# An antibody Fv against a halobacterial output domain

The site on this Halobacterial output domain-containing protein posed a problem of mixed chemistry. Its helices, loops and strand set acidic and basic side chains close to aliphatic and aromatic ones. A binder had to cover this surface while compensating for the water it stripped from charged groups.

Target sequence: MSDNDIVGEVIEAIAQSDNMDASEVDFILADYIDPVVLEKLENMDDGIWEFTFRVSDHQVRLTHGGTIFIDGMKYKACSGKQK

Starting heavy and light variable domains: VH: QVQLVQSGAEVKKPGSSVKVSCKASGGTFSNDYIHWVRQAPGQGLEWMGGILASLDLIDYNQRFKGRVTITADESTSTAYMELSSLRSEDTAVYYCARLAKRDSDGEKRDYWGQGTLVTVSS VL: DIVMTQTPLSLSVTPGQPASISCRSSQSLFPKYFGNLLHWYLQKPGQSPQLLIYFVSNRYSGVPDRFSGSGSGTDFTLKISRVEAEDVGVYYCMQVFQVPRTFGQGTKLEIK

Predicted structure:
Amino acid sequence: MSDNDIVGEVIEAIAQSDNMDASEVDFILADYIDPVVLEKLENMDDGIWEFTFRVSDHQVRLTHGGTIFIDGMKYKACSGKQK
Amino acid sequence: QVQLVQSGAEVKKPGSSVKVSCKASGGTFSNDYIHWVRQAPGQGLEWMGGILASLDLIDYNQRFKGRVTITADESTSTAYMELSSLRSEDTAVYYCARLAKRDSDGEKRDYWGQGTLVTVSS
Amino acid sequence: DIVMTQTPLSLSVTPGQPASISCRSSQSLFPKYFGNLLHWYLQKPGQSPQLLIYFVSNRYSGVPDRFSGSGSGTDFTLKISRVEAEDVGVYYCMQVFQVPRTFGQGTKLEIK
């Protein structure tokens, strides 16, 4: 695992699922999961794991290798995303 | 509705160990980060560490590293904190807590156990 | 470790008068996506700590509106607009930004 921003990616994934910009979301992620958990997951060594939690009315599933699913749908980061 | 219920008070000799349990009832456990906090008589609150059971992610306050072991049993929804090589300065009330988080009904909730008094005396 | 410094450490207040408690952190509590990660707790005599204010300024369920929180970065304040007898106890700020979690020293509030 190299440097990545799992917190930012989760927020982006939820926003994309709702057809919103990440700056427009109306939730605070720390309301739903202790920030230490996401920080620890960013730094986990290679292995096979997954972790599922709720944010607002969404189910988020994180897997090893950094793949994010929102309500069962795989998140795909979009380069050139609108502001 | 969710409760954290801790094991009872203990009296220990210096040099021994104590293991305090914290059982969650009425809610979920495996994806809650359970904190351990202690308070010596007349003193402030001191964070000892915590655990997320589902991923076995454990954090320790370096101040206690080497003496504290934190574990959890998902099948019984119980977290444990073991403190070894006890000294008289370890006399304190030990709390477990699940700090502020939104439950499935959307309400923000913060839960603390009732505390476990551990007295270390010769 | 983030050091949390509370002032004053003791308050004696006439009922109906305001009270103010300061908490200063040794480094900013403002992470990129989480807002300011600071809570206020009240511990009444013989009880476990009770959450009063989360994320600086949000009142926990059942907390009267005479309690308010403010601040950002490193400087935070808890205010009680009109102190009542039930407010007696020790107030703690807690940072939930970094491991280890740390508390202020506590502020004991008493009725004059």

All structures and binding effects were computed, with none measured. Numbering ran sequentially along each chain, without an antibody scheme. Each round modified the parent sequence, meaning the best design up to that point.

## Contacts around the binding site

Round 1 changed light F to Y at position 55, in CDR-L2, where the ring rested on target A30. The predicted outcome for binding was essentially no change. Tyrosine kept that contact and hydrogen-bonded to the A30 backbone, perhaps only replacing a bond to water. The parent sequence stayed.

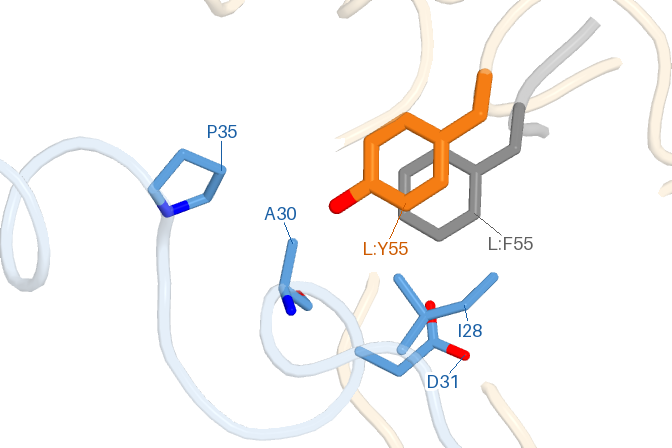
Light F to Y at position 55 beside target I28, A30, D31 and P35, with the old side chain gray, the new one orange and the target blue. Each close-up shows one of several predicted models, with close polar atoms joined by dashes; the text counts only contacts that most of the models share.

Round 2 introduced heavy S to A at position 54, a CDR-H2 residue that grazed target F51. This was predicted to leave binding intact. Alanine sat against F51, apparently too small a gain to matter, and was not kept.

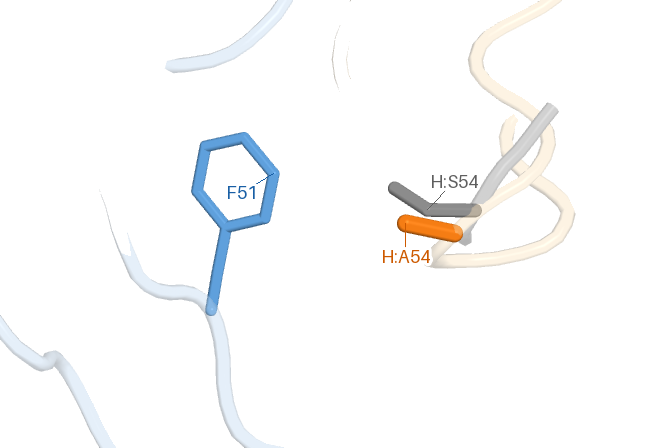
Heavy S to A at position 54, with target F51.

Round 3 combined three heavy substitutions: Y to S at position 33 and H to Y at position 35 in CDR-H1, and K to H at position 108 in CDR-H3. Heavy Y33 had covered target D34, V36 and V37, heavy H35 had hydrogen-bonded to D34, and heavy K108 had formed a salt bridge with target D31. The mutant was expected to bind about as well as the parent sequence, which stayed.

The serine only brushed target V37, while the tyrosine and histidine hydrogen-bonded to D34 and D31, respectively. Heavy R102 lost its salt bridge to D31 but gained a hydrogen bond to target Y32, and light K32 and Y33 lost their polar links to target D5. The contacts did not explain why these losses were tolerated.

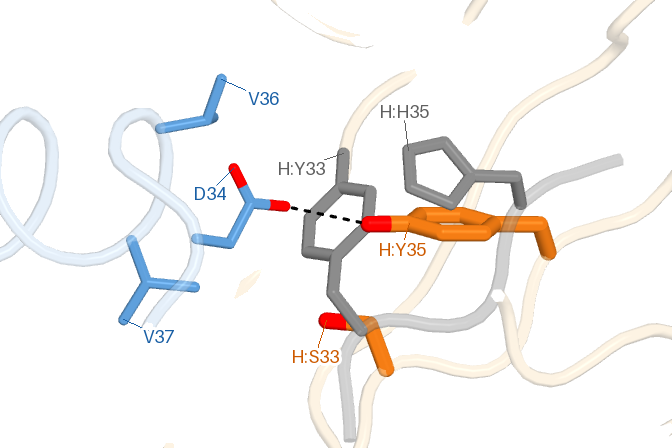
Heavy Y to S at position 33 and H to Y at position 35, with target D34, V36 and V37.

Round 4 changed light V to I at position 99, in CDR-L3 against target V36. Once it was introduced, the modelled interaction persisted much as before. Isoleucine still met V36, and light F55 gained contact with target D31. The extra carbon seemed to fit without benefit and was not retained.

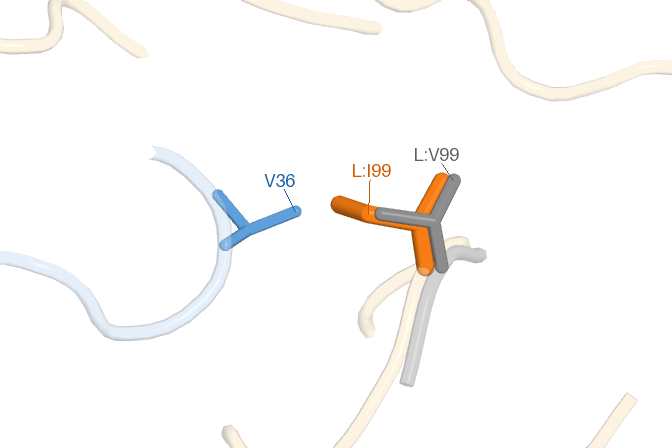
Light V to I at position 99, with target V36.

## CDR-H2 and the helix-strand surface

Round 5 changed heavy L to D at position 57, which had lain against target K40 and M44. The predicted outcome was a decline in binding, and leucine stayed. No reliable bound structure emerged, though losing nonpolar cover plausibly outweighed any attraction to K40.

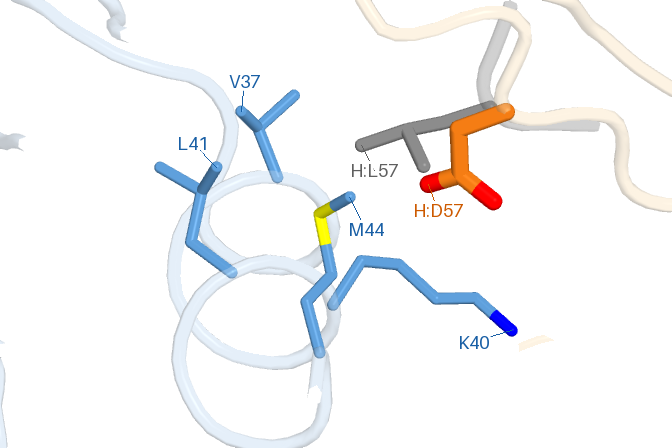
Heavy L to D at position 57, with target V37, K40, L41 and M44.

Round 6 introduced heavy L to K at position 55, where leucine touched target L41 and F51. This was predicted to lower binding and was dropped. The variant could not be placed with confidence; a likely difficulty was burying a charge against hydrophobic side chains.

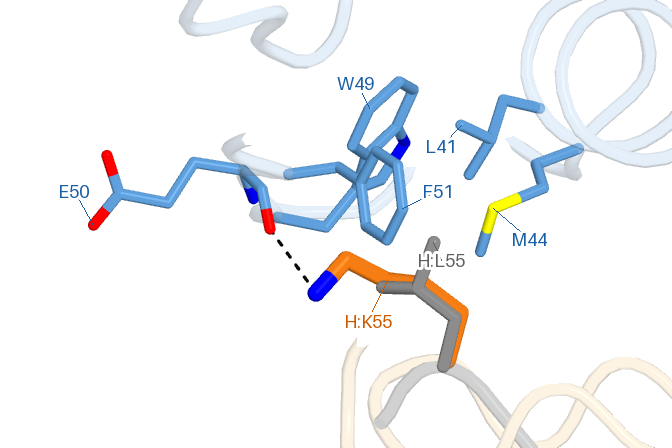
Heavy L to K at position 55, with target L41, M44, W49, E50 and F51.

## The heavy chain at the target's aspartates

Round 7 changed heavy H to L at position 35, a hydrogen-bond partner of target D34. The mutant was expected to bind much as the parent sequence did and was not adopted. Leucine found no lasting contact, and light Y33 lost its hydrogen bond to target D5. The histidine seemed dispensable, possibly because light R101 also paired with D34.

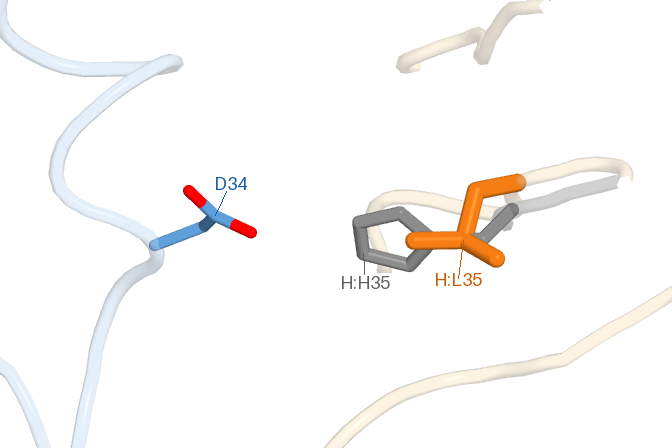
Heavy H to L at position 35, with target D34.

Round 8 changed heavy K to I at position 108, where lysine formed a salt bridge with target D31. With this substitution the predicted interaction strengthened, and the variant became the parent sequence. Isoleucine lay against D31. Since heavy R102 already paired with that aspartate, nonpolar cover may have been worth more than a second polar partner, whether lysine or the earlier histidine.

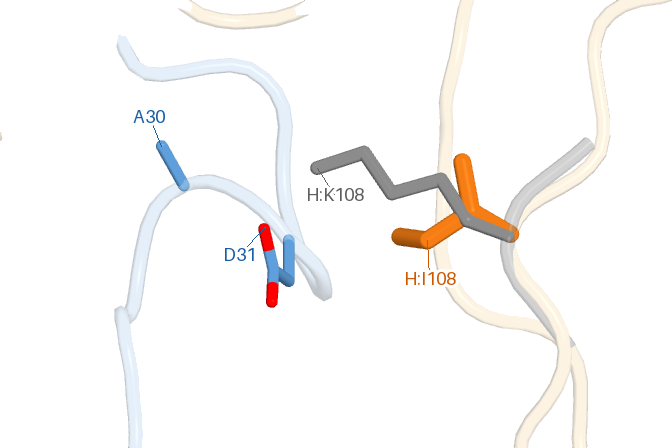
Heavy K to I at position 108, with target A30 and D31.

## CDR-H2 and the CDR3 loops

Round 9 changed heavy L to N at position 57, now resting on target K40. The predicted outcome was a steep decline in binding, so leucine remained. The bound geometry was uncertain. Together with the aspartate result, this suggested that short polar groups, charged or neutral, could not replace leucine along the lysine's hydrocarbon stem.

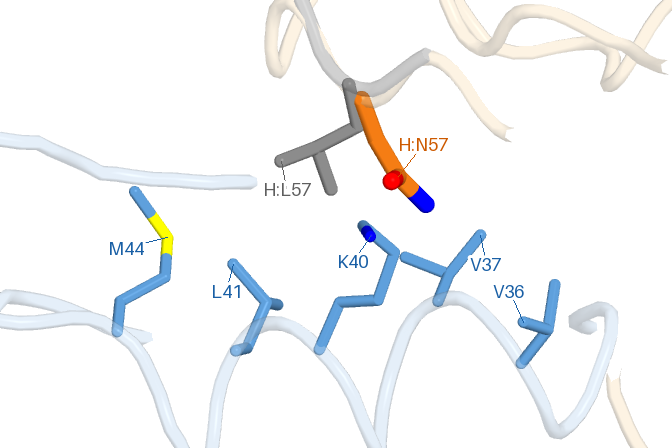
Heavy L to N at position 57, laid onto the earlier design's pose, with target V36, V37, K40, L41 and M44.

Round 10 introduced heavy R to F at position 102, in CDR-H3. Arginine had leaned on target D31 and Y32, holding D31 through both a salt bridge and a hydrogen bond between backbones. The substitution was predicted to lower binding sharply and was discarded. No dependable pose was found. Phenylalanine could not pair with the carboxylate and may also have unsettled the backbone bond.

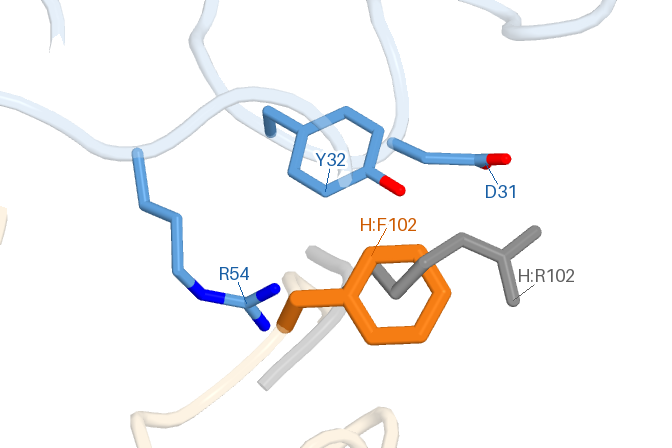
Heavy R to F at position 102, with target D31, Y32 and R54.

Round 11 changed heavy L to W at position 52, in CDR-H2 against target V37 and F51. The mutant was expected to bind far less avidly than the parent sequence and was set aside. Its placement was unresolved, but the indole was probably too bulky for the space.

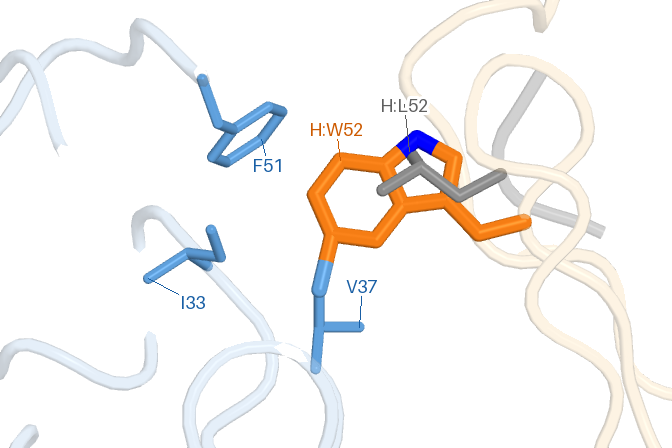
Heavy L to W at position 52, with target I33, V37 and F51.

Round 12 changed heavy D to M at position 59, a CDR-H2 residue that touched target K40 and formed a salt bridge with it. Once methionine was introduced, the modelled interaction weakened, and aspartate stayed. Methionine contacted target V36 and K40, and heavy L57 reached target V37. The added packing apparently did not repay the lost charge pair.

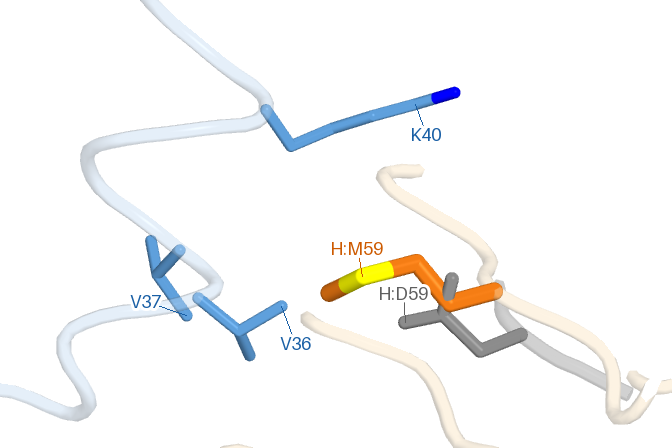
Heavy D to M at position 59, with target V36, V37 and K40.

Round 13 repeated heavy L to K at position 55, now alongside heavy I108, with the leucine still touching target L41 and F51. The predicted outcome was a large decline, and the parent sequence stood. Again no trustworthy pose emerged, consistent with this patch accommodating charge poorly.

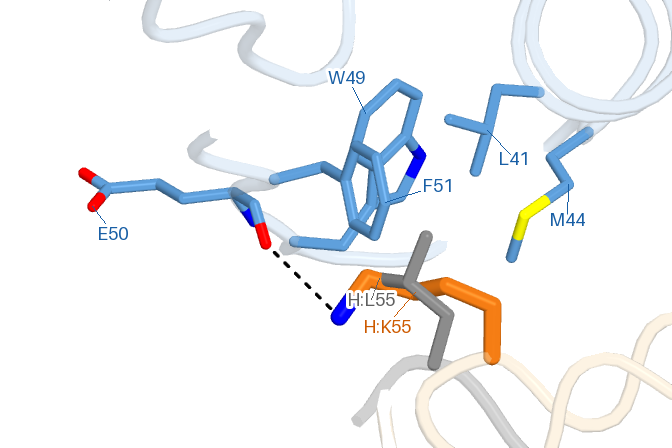
Heavy L to K at position 55, with target L41, M44, W49, E50 and F51.

Round 14 introduced heavy L to I at position 55, at the same contact with target L41 and F51. This was predicted to leave binding intact and was not carried forward. Isoleucine held both contacts, while heavy L57 gained target V37 and heavy Y33 lost target V36. Hydrophobic character seemed to matter more here than exact branching.

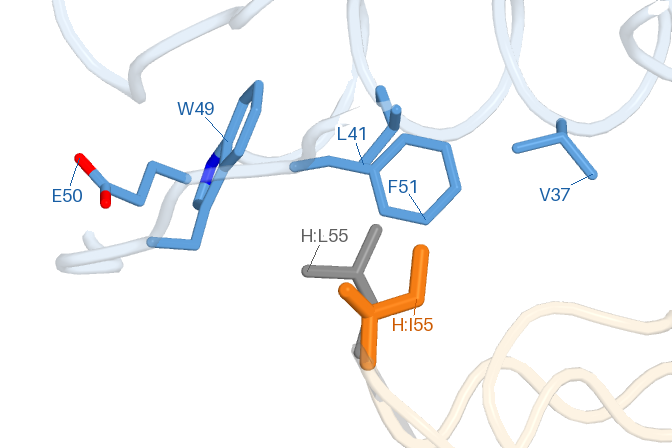
Heavy L to I at position 55, with target V37, L41, W49, E50 and F51.

Round 15 combined heavy D to W at position 59, heavy K to Y at position 101 and light R to Y at position 101. The aspartate had paired with target K40, the lysine had rested on target Y32, and the arginine had paired with target D34 while touching V36. The mutant was expected to bind less avidly than the parent sequence and was dropped.

Tryptophan covered target V36, V37 and K40, whereas heavy Y101 only skimmed target D31. Light Y101 kept the V36 contact and hydrogen-bonded to D34, and light L37 left target P35. Losing the salt bridges was a plausible cause, although no single substitution could be blamed.

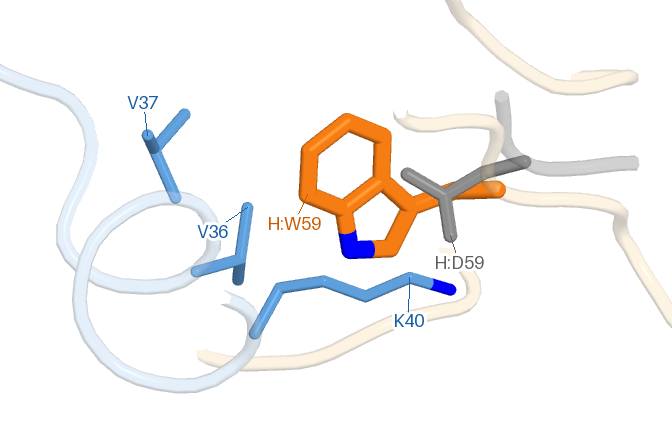
Heavy D to W at position 59, with target V36, V37 and K40.

## Light loops and CDR-H2 around the target helix

Round 16 changed light P to K at position 31, a CDR-L1 residue with no consistent target contact. Once lysine was introduced, the predicted interaction strengthened greatly, and this became the parent sequence. Lysine lay against target P35 and formed a salt bridge with target E39. Heavy D103 gained a backbone hydrogen bond to target R54 and light F34 reached target I33, while heavy Y33 lost target V36 and light L37 lost P35. The new charge pair probably helped, though removing proline may also have let the loop settle differently.

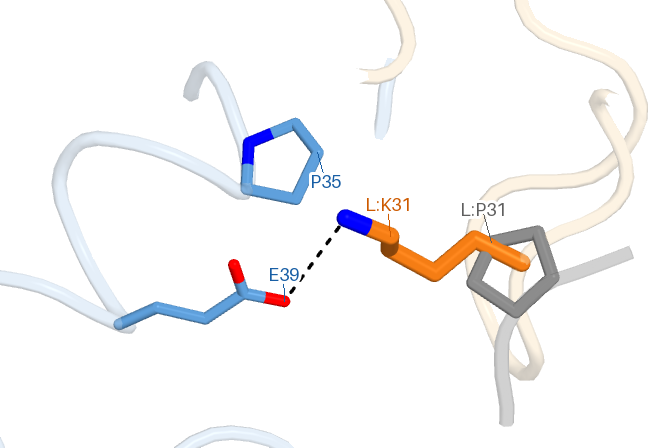
Light P to K at position 31, with target P35 and E39.

Round 17 combined heavy L to D at position 52, heavy L to G at position 55 and light V to L at position 99. Heavy L52 had touched target V37 and F51, heavy L55 had covered target L41, W49 and F51, and light V99 had grazed target V36. The predicted outcome was a severe decline, and the parent sequence stayed.

Light L99 met V36, but neither new heavy residue held a contact, and heavy N31 lost target F51. Uncovering the hydrophobic patch was the likely cause, though the substitutions were not tested separately.

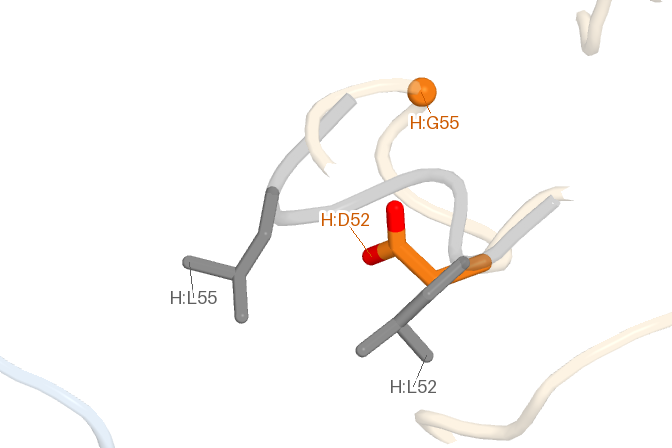
Heavy L to G at position 55 and L to D at position 52, with the old binder laid onto the new pose and no target residue near enough to draw.

Round 18 introduced heavy L to V at position 52, heavy L to V at position 55 and light F to V at position 97. The leucines had together covered target V37, L41, W49 and F51, while the CDR-L3 phenylalanine just reached target V36. The combination was predicted to raise binding and was kept.

Heavy V52 retained F51 but lost V37, and heavy V55 retained L41, W49 and F51. Light V97 brushed target P35 and V36, and heavy Y33 settled onto target D34, V36 and V37. Smaller hydrophobic side chains may have allowed a closer fit, but none could be credited alone.

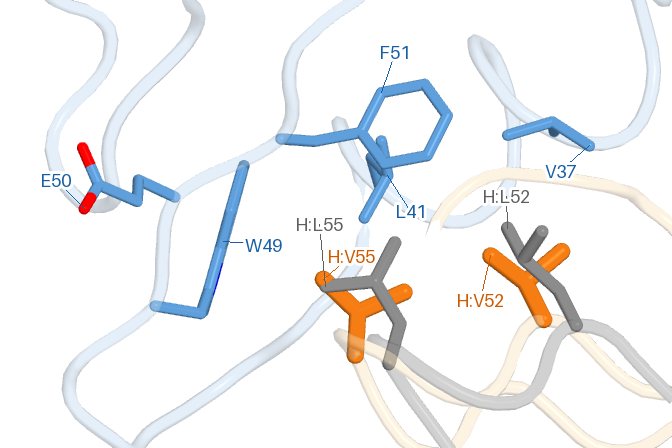
Heavy L to V at positions 52 and 55, with target V37, L41, W49, E50 and F51.

## The whole interface

The round 18 variant ranked best overall, carrying heavy V52, V55 and I108 with light K31 and V97. Its interface was modelled confidently, and its predicted binding was far better than that of the starting design.

Final sequence: VH: QVQLVQSGAEVKKPGSSVKVSCKASGGTFSNDYIHWVRQAPGQGLEWMGGIVASVDLIDYNQRFKGRVTITADESTSTAYMELSSLRSEDTAVYYCARLAKRDSDGEIRDYWGQGTLVTVSS VL: DIVMTQTPLSLSVTPGQPASISCRSSQSLFKKYFGNLLHWYLQKPGQSPQLLIYFVSNRYSGVPDRFSGSGSGTDFTLKISRVEAEDVGVYYCMQVVQVPRTFGQGTKLEIK

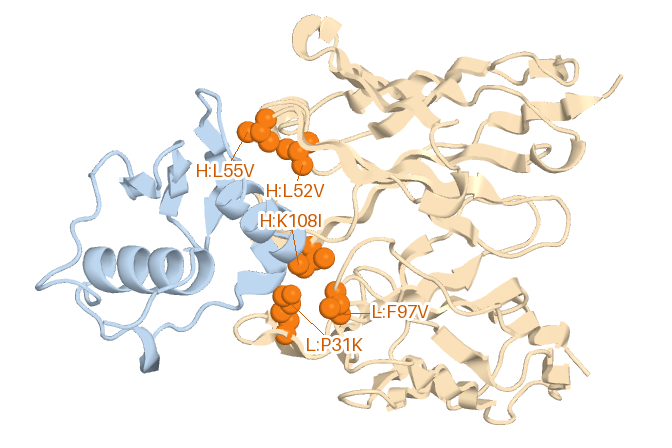
The whole final complex, with the target pale blue, the binder pale orange and side chains that differ from the start as orange spheres.

The predictions favored aliphatic CDR-H2 side chains over target K40, L41, W49 and F51: valine or leucine at heavy 52, valine, leucine or isoleucine at heavy 55, and leucine at heavy 57. Around this patch they favored complementary charges, with heavy R102 at target D31, heavy D59 at target K40 and light K31 at target E39. Heavy 108 did better with isoleucine than with another charge beside D31.

Light R101 paired with target D34 but was varied only in combination. Light Y33 and F34 gave aromatic cover around target V7 and were never varied. Heavy 35 and 54 and light 55 and 99 tolerated the single substitutions tried.

The predictions disfavored polar or charged residues on the hydrophobic patch, tryptophan at heavy 52, and trading the charges at heavy 59 or 102 for nonpolar bulk.